A tryptophan, the largest of the side chains, sits on a strand near the end of our target, Cas2 from Ignicoccus. Around it, strands, a helix and a few loops form the site for a 64-residue minibinder. Every structure and outcome here comes from prediction, and no binding was measured.

Target: MEGVYVIVSYDIKDDRKRLKVMKRLLALGFSRLQKSVYVRRGSRGDAKDAFNATVKYLDDGDKLFIIVVSDKEFREAWAVEGKVG

Starting binder: MKTLDLELTGKIDGKIESASLTVEVDDDDDSPETEFQKINGRPAVVLFDYKDGKLKVTVFFLEN

Here is the predicted structure of the unmutated complex.
Amino acid sequence: MEGVYVIVSYDIKDDRKRLKVMKRLLALGFSRLQKSVYVRRGSRGDAKDAFNATVKYLDDGDKLFIIVVSDKEFREAWAVEGKVG
Amino acid sequence: MKTLDLELTGKIDGKIESASLTVEVDDDDDSPETEFQKINGRPAVVLFDYKDGKLKVTVFFLEN
């Protein structure tokens, strides 16, 4: 059956709340893709679990982004890093 | 805050494609950012992290 990847990206200004969000995602089986971006292979239910576990730590101006992508979309991602400017 | 223009190259459906990408970054805050953009007519999610002059970008192209 199909698998999906759940990707969580957050921008949380308070250091303590940011750490709590990270710990909740790790406890839910997410792995770090990059700074403040966590990923887990699973189902749409895992996206709901991630939202419910983390939304309470957001203050005004913080951001939480959760997206579900297919296995193909995940494998075909473009990634680059390097110096800029 | 400044705007960075990037040229990326990758494969889509087995063919090499290139795309231009623009991101806004903040030198005094290394906050990661997530943007939804249309790249070469394709919907995409762009994740980027900028710190100390170094940029990391991941692009997921969404299927129809």

In the starting model, binder residues 53 to 59 pair backbone to backbone with the target stretch from that tryptophan, W78, to V84. Mutations are always in the binder, and the residues they touch belong to the target. Each variant is compared with the parent sequence, the best design so far.

## Positions 47, 55 and 61

Binder L47 rests against target V37, L55 against V84 and F61 against W78. Is the variant with L47->A, L55->M and F61->Y predicted to strengthen or weaken binding?

Weaken it, with no reliable placement on the target. Alanine may leave a gap beside V37, though any of the three could be responsible.

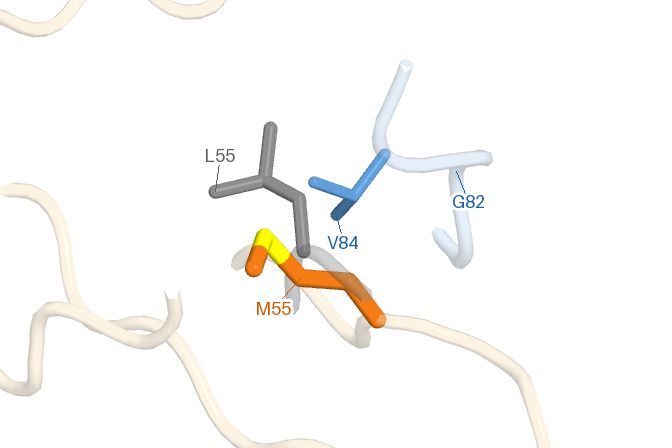
L55->M beside target G82 and V84, with the old side chain gray, the new one orange and target residues blue. Dashes in these pictures mark polar contacts in a single prediction; the text goes by what most predictions agree on, which may be fewer bonds.

## Positions 13, 62 and 63

Binder D13 and E63 both form salt bridges with target K72, while L62 grazes V69 and E73. Good or bad for predicted binding: D13->E, L62->M and E63->L?

Bad, and the modelled complex becomes uncertain. Leucine cannot make a salt bridge, which may contribute.

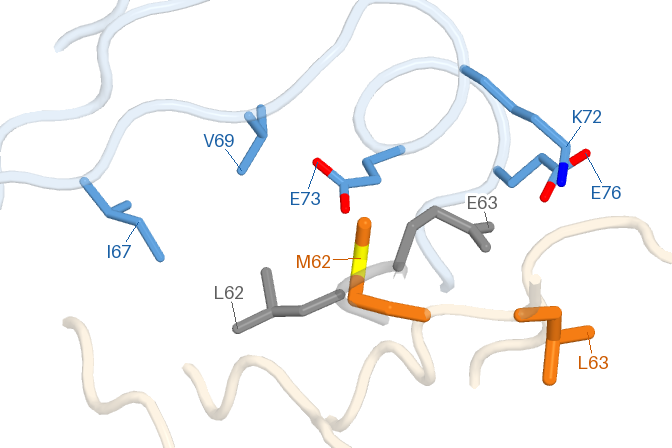
E63->L and L62->M, overlaid on the parent's pose, near target V69, K72 and E73.

## Positions 9, 54 and 55

Binder T9 skims target W78, K54 skims G82 and K83, and L55 hydrogen-bonds to the G82 backbone. Could T9->S, K54->Y and L55->I give a tighter predicted hold?

Yes, much tighter, and this becomes the parent sequence. Y54 hydrogen-bonds to E81 and lies along E81, G82 and K83, while S9 and I55 keep the old contacts. Binder Y50 and V57 also settle against V84 and V80. The ring probably helps by covering the strand, though it is not tested alone.

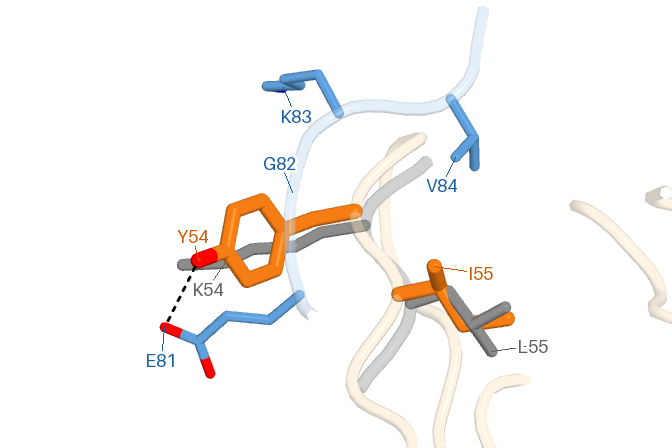
L55->I and K54->Y along target E81 to V84.

## Positions 6, 8 and 34

Binder L6 brushes target V84, L8 covers W78 and V80, and T34 hydrogen-bonds to S9 and touches F65. Would L6->T, L8->M and T34->G tighten or loosen the modelled grip?

Loosen it greatly, leaving no dependable pose. Glycine gives up threonine's hydroxyl and may also destabilize the binder's strand.

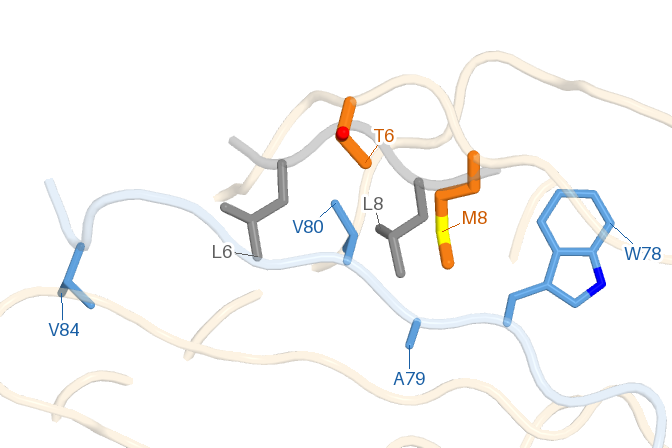
L8->M and L6->T near target W78, V80 and V84.

## Positions 10, 36 and 47

Binder G10 lies just by target W78, F36 meets F65, and L47 touches V37. Suppose we can afford only variants predicted to improve binding. Does one with G10->L, F36->Y and L47->T qualify?

It doesn't; predicted binding falls sharply and the placement is unclear. A smaller residue at 47 again accompanies a loss, hinting that this spot needs nonpolar bulk.

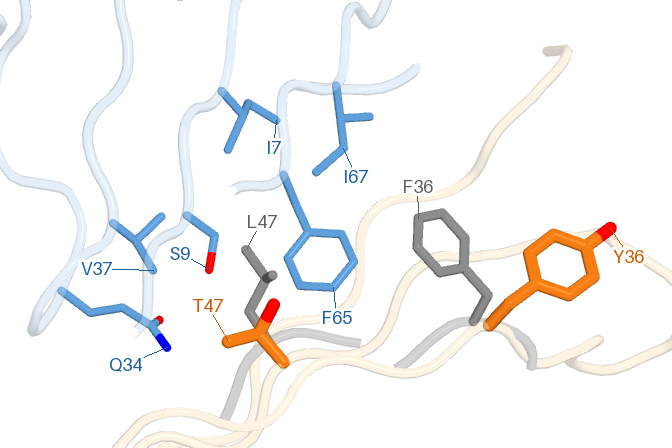
L47->T and F36->Y, overlaid on the parent's pose, near target I7, V37 and F65.

## Positions 18, 54 and 63

Binder S18 grazes target W78, Y54 bonds to E81, and E63 pairs with K72. Are S18->T, Y54->R and E63->K predicted to strengthen or weaken binding?

Weaken it. R54 still reaches G82 and K83 but loses E81, and K63 loses the salt bridge. Both losses plausibly matter, despite new contacts from binder A19 and D49.

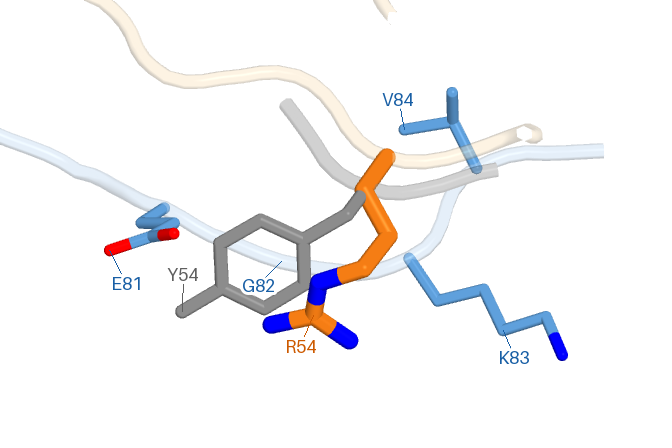
Y54->R beside target E81, G82 and K83.

## Positions 34 and 60

Binder T34 bonds to target S9, and F60 nestles among I7, L33, F74 and A77. Are T34->D and F60->R good or bad for predicted binding?

Very bad, with no trustworthy complex. Both put charge against nonpolar surface, where shedding water is likely to be costly.

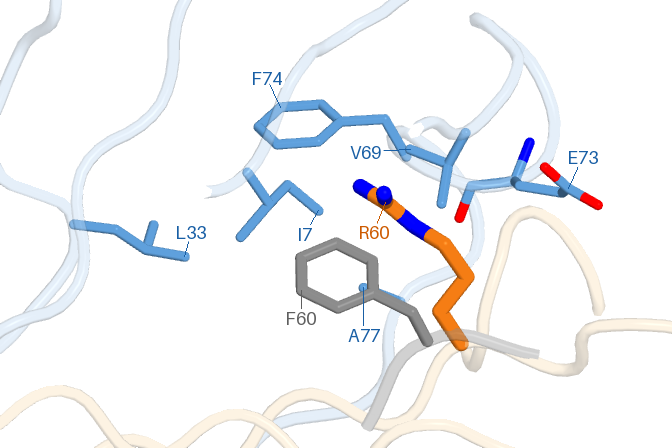
F60->R, overlaid on the parent's pose, among target I7, L33, F74 and A77.

## Positions 52, 53 and 54

Binder D52 brushes target K83, G53 pairs with the V84 backbone, and Y54 spans E81 to K83. Could D52->S, G53->D and Y54->Q tighten the predicted hold?

No, it is far looser. D53 keeps the backbone bond, but S52 makes no lasting contact and Q54 touches only K83. This second loss without the tyrosine supports a role for its ring and its bond to E81.

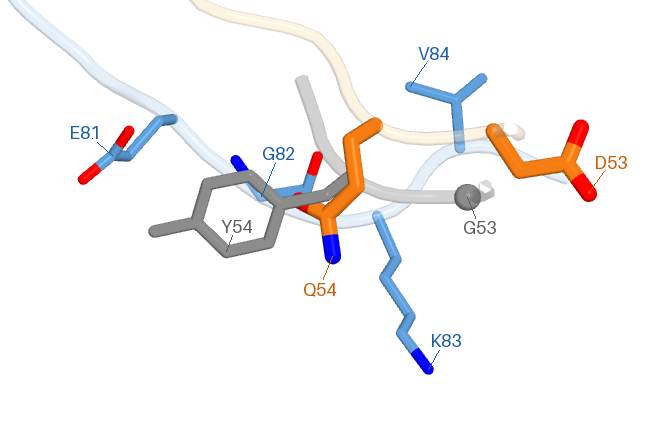
Y54->Q and G53->D along target E81 to V84.

## Positions 13, 32 and 60

Binder D13 pairs with target K72, P32 leans on S36, and F60 fills its nonpolar pocket. Would D13->V, P32->V and F60->Y tighten or loosen the computed grip?

Loosen it severely, and the pose is unresolved. Valine forfeits a salt bridge, and tyrosine may bury a hydroxyl without a partner.

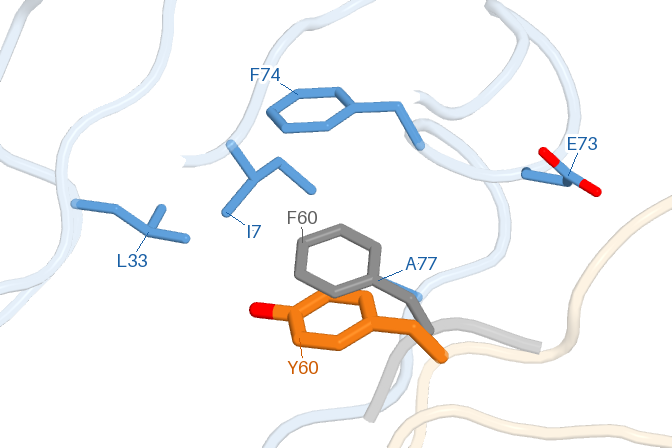
F60->Y, overlaid on the parent's pose, among target I7, L33, F74 and A77.

## Positions 10 and 60

Binder G10 only skims target W78, while F60 touches I7, L33, F74 and A77. Does G10->L with F60->Y earn a place in our budget?

It doesn't; predicted binding drops steeply, with no convincing placement. Each mutation has appeared in another large loss, so either crowding at 10 or the hydroxyl at 60 could be the cause.

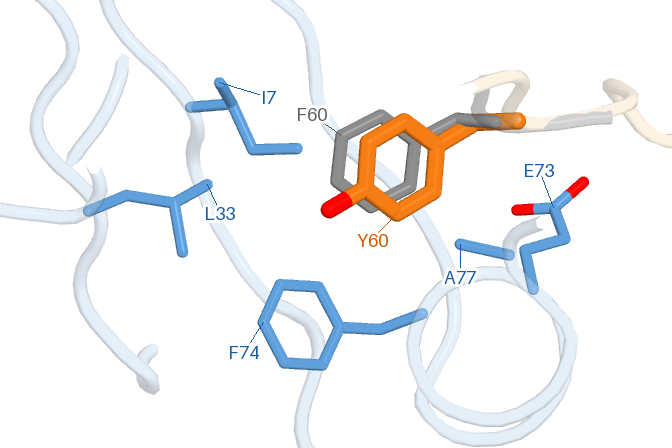
F60->Y with target I7, L33, F74 and A77.

## Positions 49, 53 and 58

Binder D49 grazes target Q34 and K35, G53 bonds to the V84 backbone, and T58 hydrogen-bonds to Q34. Are D49->H, G53->N and T58->I predicted to strengthen or weaken binding?

Strengthen it, giving a new parent sequence. H49 rests against K35, N53 keeps the backbone bond, and I58 trades a hydrogen bond for contact with L33 and Q34. The added packing may outweigh that bond and the contacts shed by binder D30, K56 and F60.

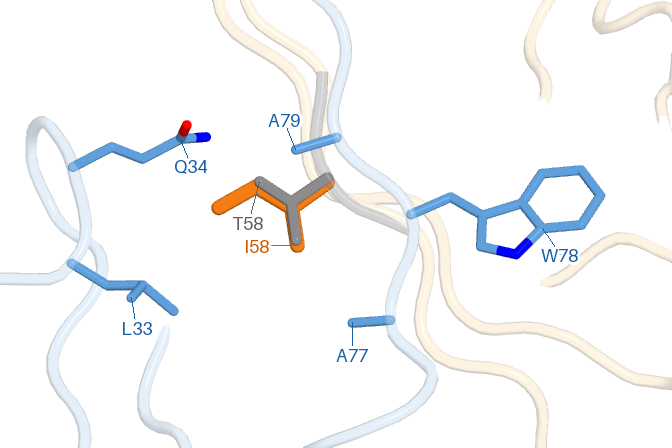
T58->I beside target L33 and Q34.

## Positions 33, 55 and 60

Binder E33 pairs with target K63 near the like-charged D11, I55 bonds to the G82 backbone, and F60 touches I7, F74 and A77. Good or bad in the prediction: E33->D, I55->T and F60->D?

Very bad, and the binder finds no clear position. A short, charged aspartate in the phenylalanine's pocket is the likeliest cause.

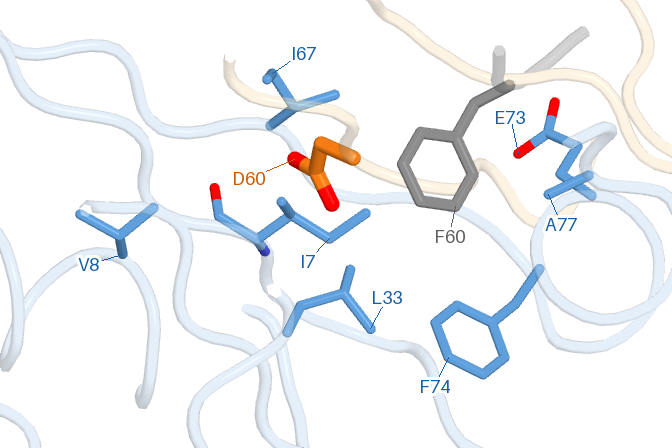
F60->D, overlaid on the parent's pose, among target I7, F74 and A77.

## Positions 6, 12 and 60

Binder L6 brushes target V84, I12 brushes E76 and W78, and F60 occupies its pocket. Could L6->E, I12->V and F60->L give a tighter modelled hold?

No, a much looser one, without a reliable pose. Leucine is nonpolar, so the pocket may need the ring's shape too, although the new charge at 6 clouds that reading.

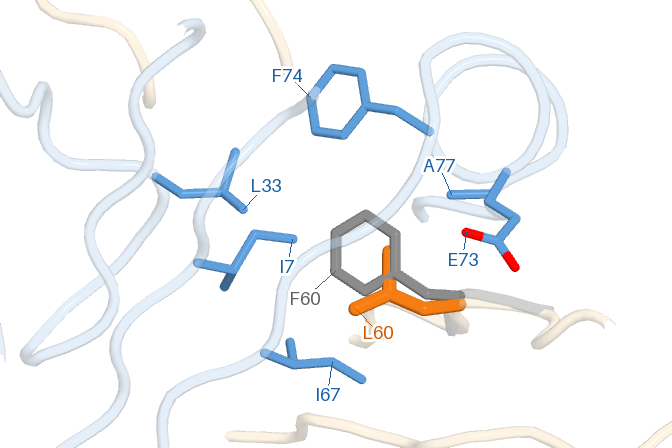
F60->L among target I7, F74 and A77.

## Positions 8, 57 and 59

Binder L8 covers target W78 and V80, V57 touches V80 and bonds to its backbone, and V59 bonds to the W78 backbone. Would L8->K, V57->A and V59->M tighten or loosen the predicted grip?

Loosen it greatly. Both backbone bonds survive and M59 reaches W78 and V80, but K8 loses W78 and A57 no longer presses on V80. Strand pairing apparently needs suitable side chains around it, and valine also favors strands more than alanine does.

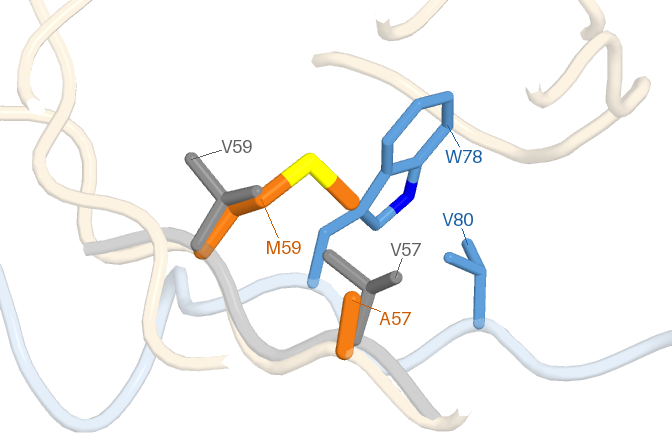
V57->A and V59->M beside target W78 and V80.

## Positions 7, 55 and 62

Binder E7 skims target V80, I55 bonds to the G82 backbone, and L62 grazes V69 and E73. Is a variant with E7->R, I55->V and L62->F worth our budget?

No; predicted binding is about flat, so the parent sequence stays. R7 has no lasting partner and V55 keeps the backbone bond. F62 meets I67, V69 and E73, but neighboring binder E63 loses contacts with K72 and E73, perhaps cancelling the gain.

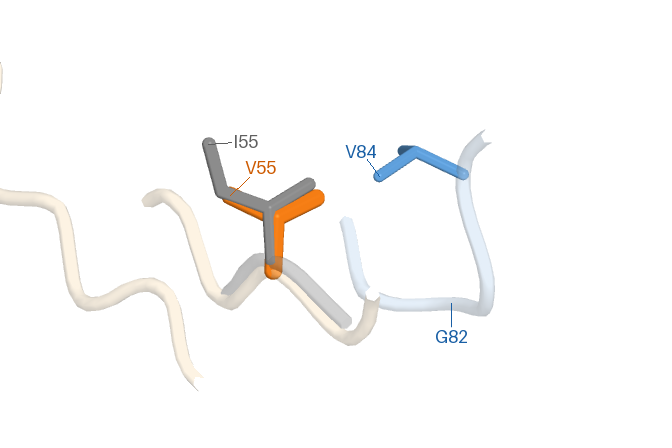
I55->V near target G82 and V84.

## Positions 8 and 47

Binder L8 lies over target W78 and V80, and L47 touches V37. Are L8->I and L47->F predicted to strengthen or weaken binding?

Strengthen it greatly, and both enter the parent sequence. I8 adds A79, and F47 now reaches I7, S9 and F65 as well as V37. The ring probably fills space that leucine left open, consistent with the losses involving alanine and threonine here, though I8 may share the credit.

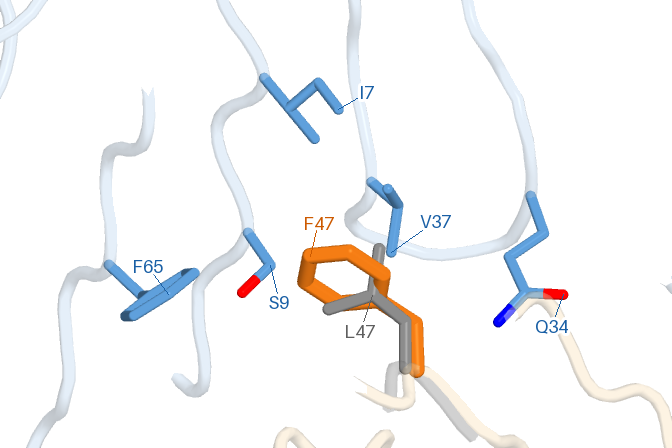
L47->F among target I7, S9, V37 and F65.

## Positions 16, 32 and 48

Binder I16 has no regular target partner, P32 leans on target S36, and F48 brushes Q34. Good or bad for predicted binding: I16->Q, P32->I and F48->V?

Neither, so the parent sequence stands. I32 adds D11 and K35, while Q16 and V48 change little at the interface. The contacts do not explain why the extra reach brings no gain.

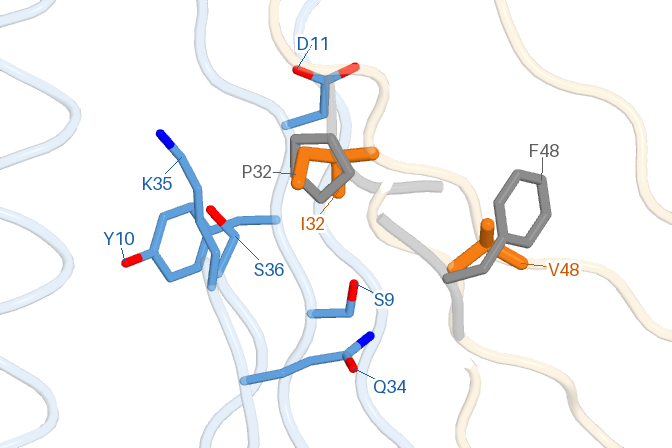
P32->I and F48->V near target D11, Q34, K35 and S36.

## What the predictions favor

The best design carries L8->I, T9->S, L47->F, D49->H, G53->N, K54->Y, L55->I and T58->I. Its interface is modelled with confidence, and its predicted binding is far better than at the start.

Final binder: MKTLDLEISGKIDGKIESASLTVEVDDDDDSPETEFQKINGRPAVVFFHYKDNYIKVIVFFLEN

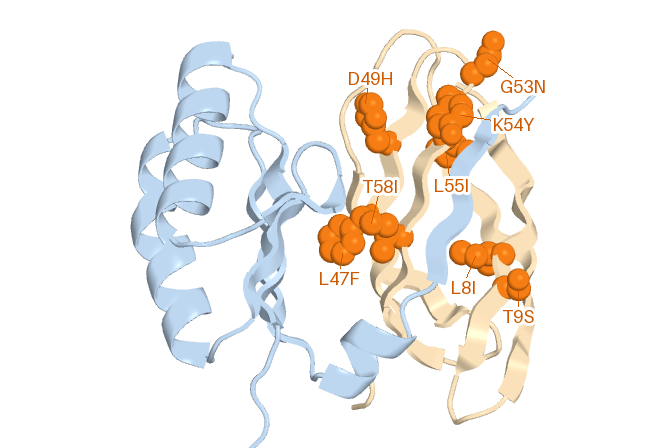
The final complex, with the target pale blue, the binder pale orange and side chains changed from the start as orange spheres.

The predictions favor a binder strand whose positions 53, 55, 57 and 59 pair with the target backbone at V84, G82, V80 and W78. Branched nonpolar side chains suit binder positions 55, 57, 58 and 59, as does isoleucine at 8 over target W78 and V80.

They also favor three aromatic residues on the binder: F47 against target I7, V37 and F65, Y54 along E81 to K83, and F60 among I7, L33, F74 and A77. At the edges, the best design keeps acids at 13 and 63 for target K72, and threonine at 34 for target S9.

The models argue against shrinking binder position 47 or 57, replacing Y54 or F60, and putting charge against the nonpolar patches. Since every variant combines mutations, these preferences are inferences, best supported where a pattern recurs.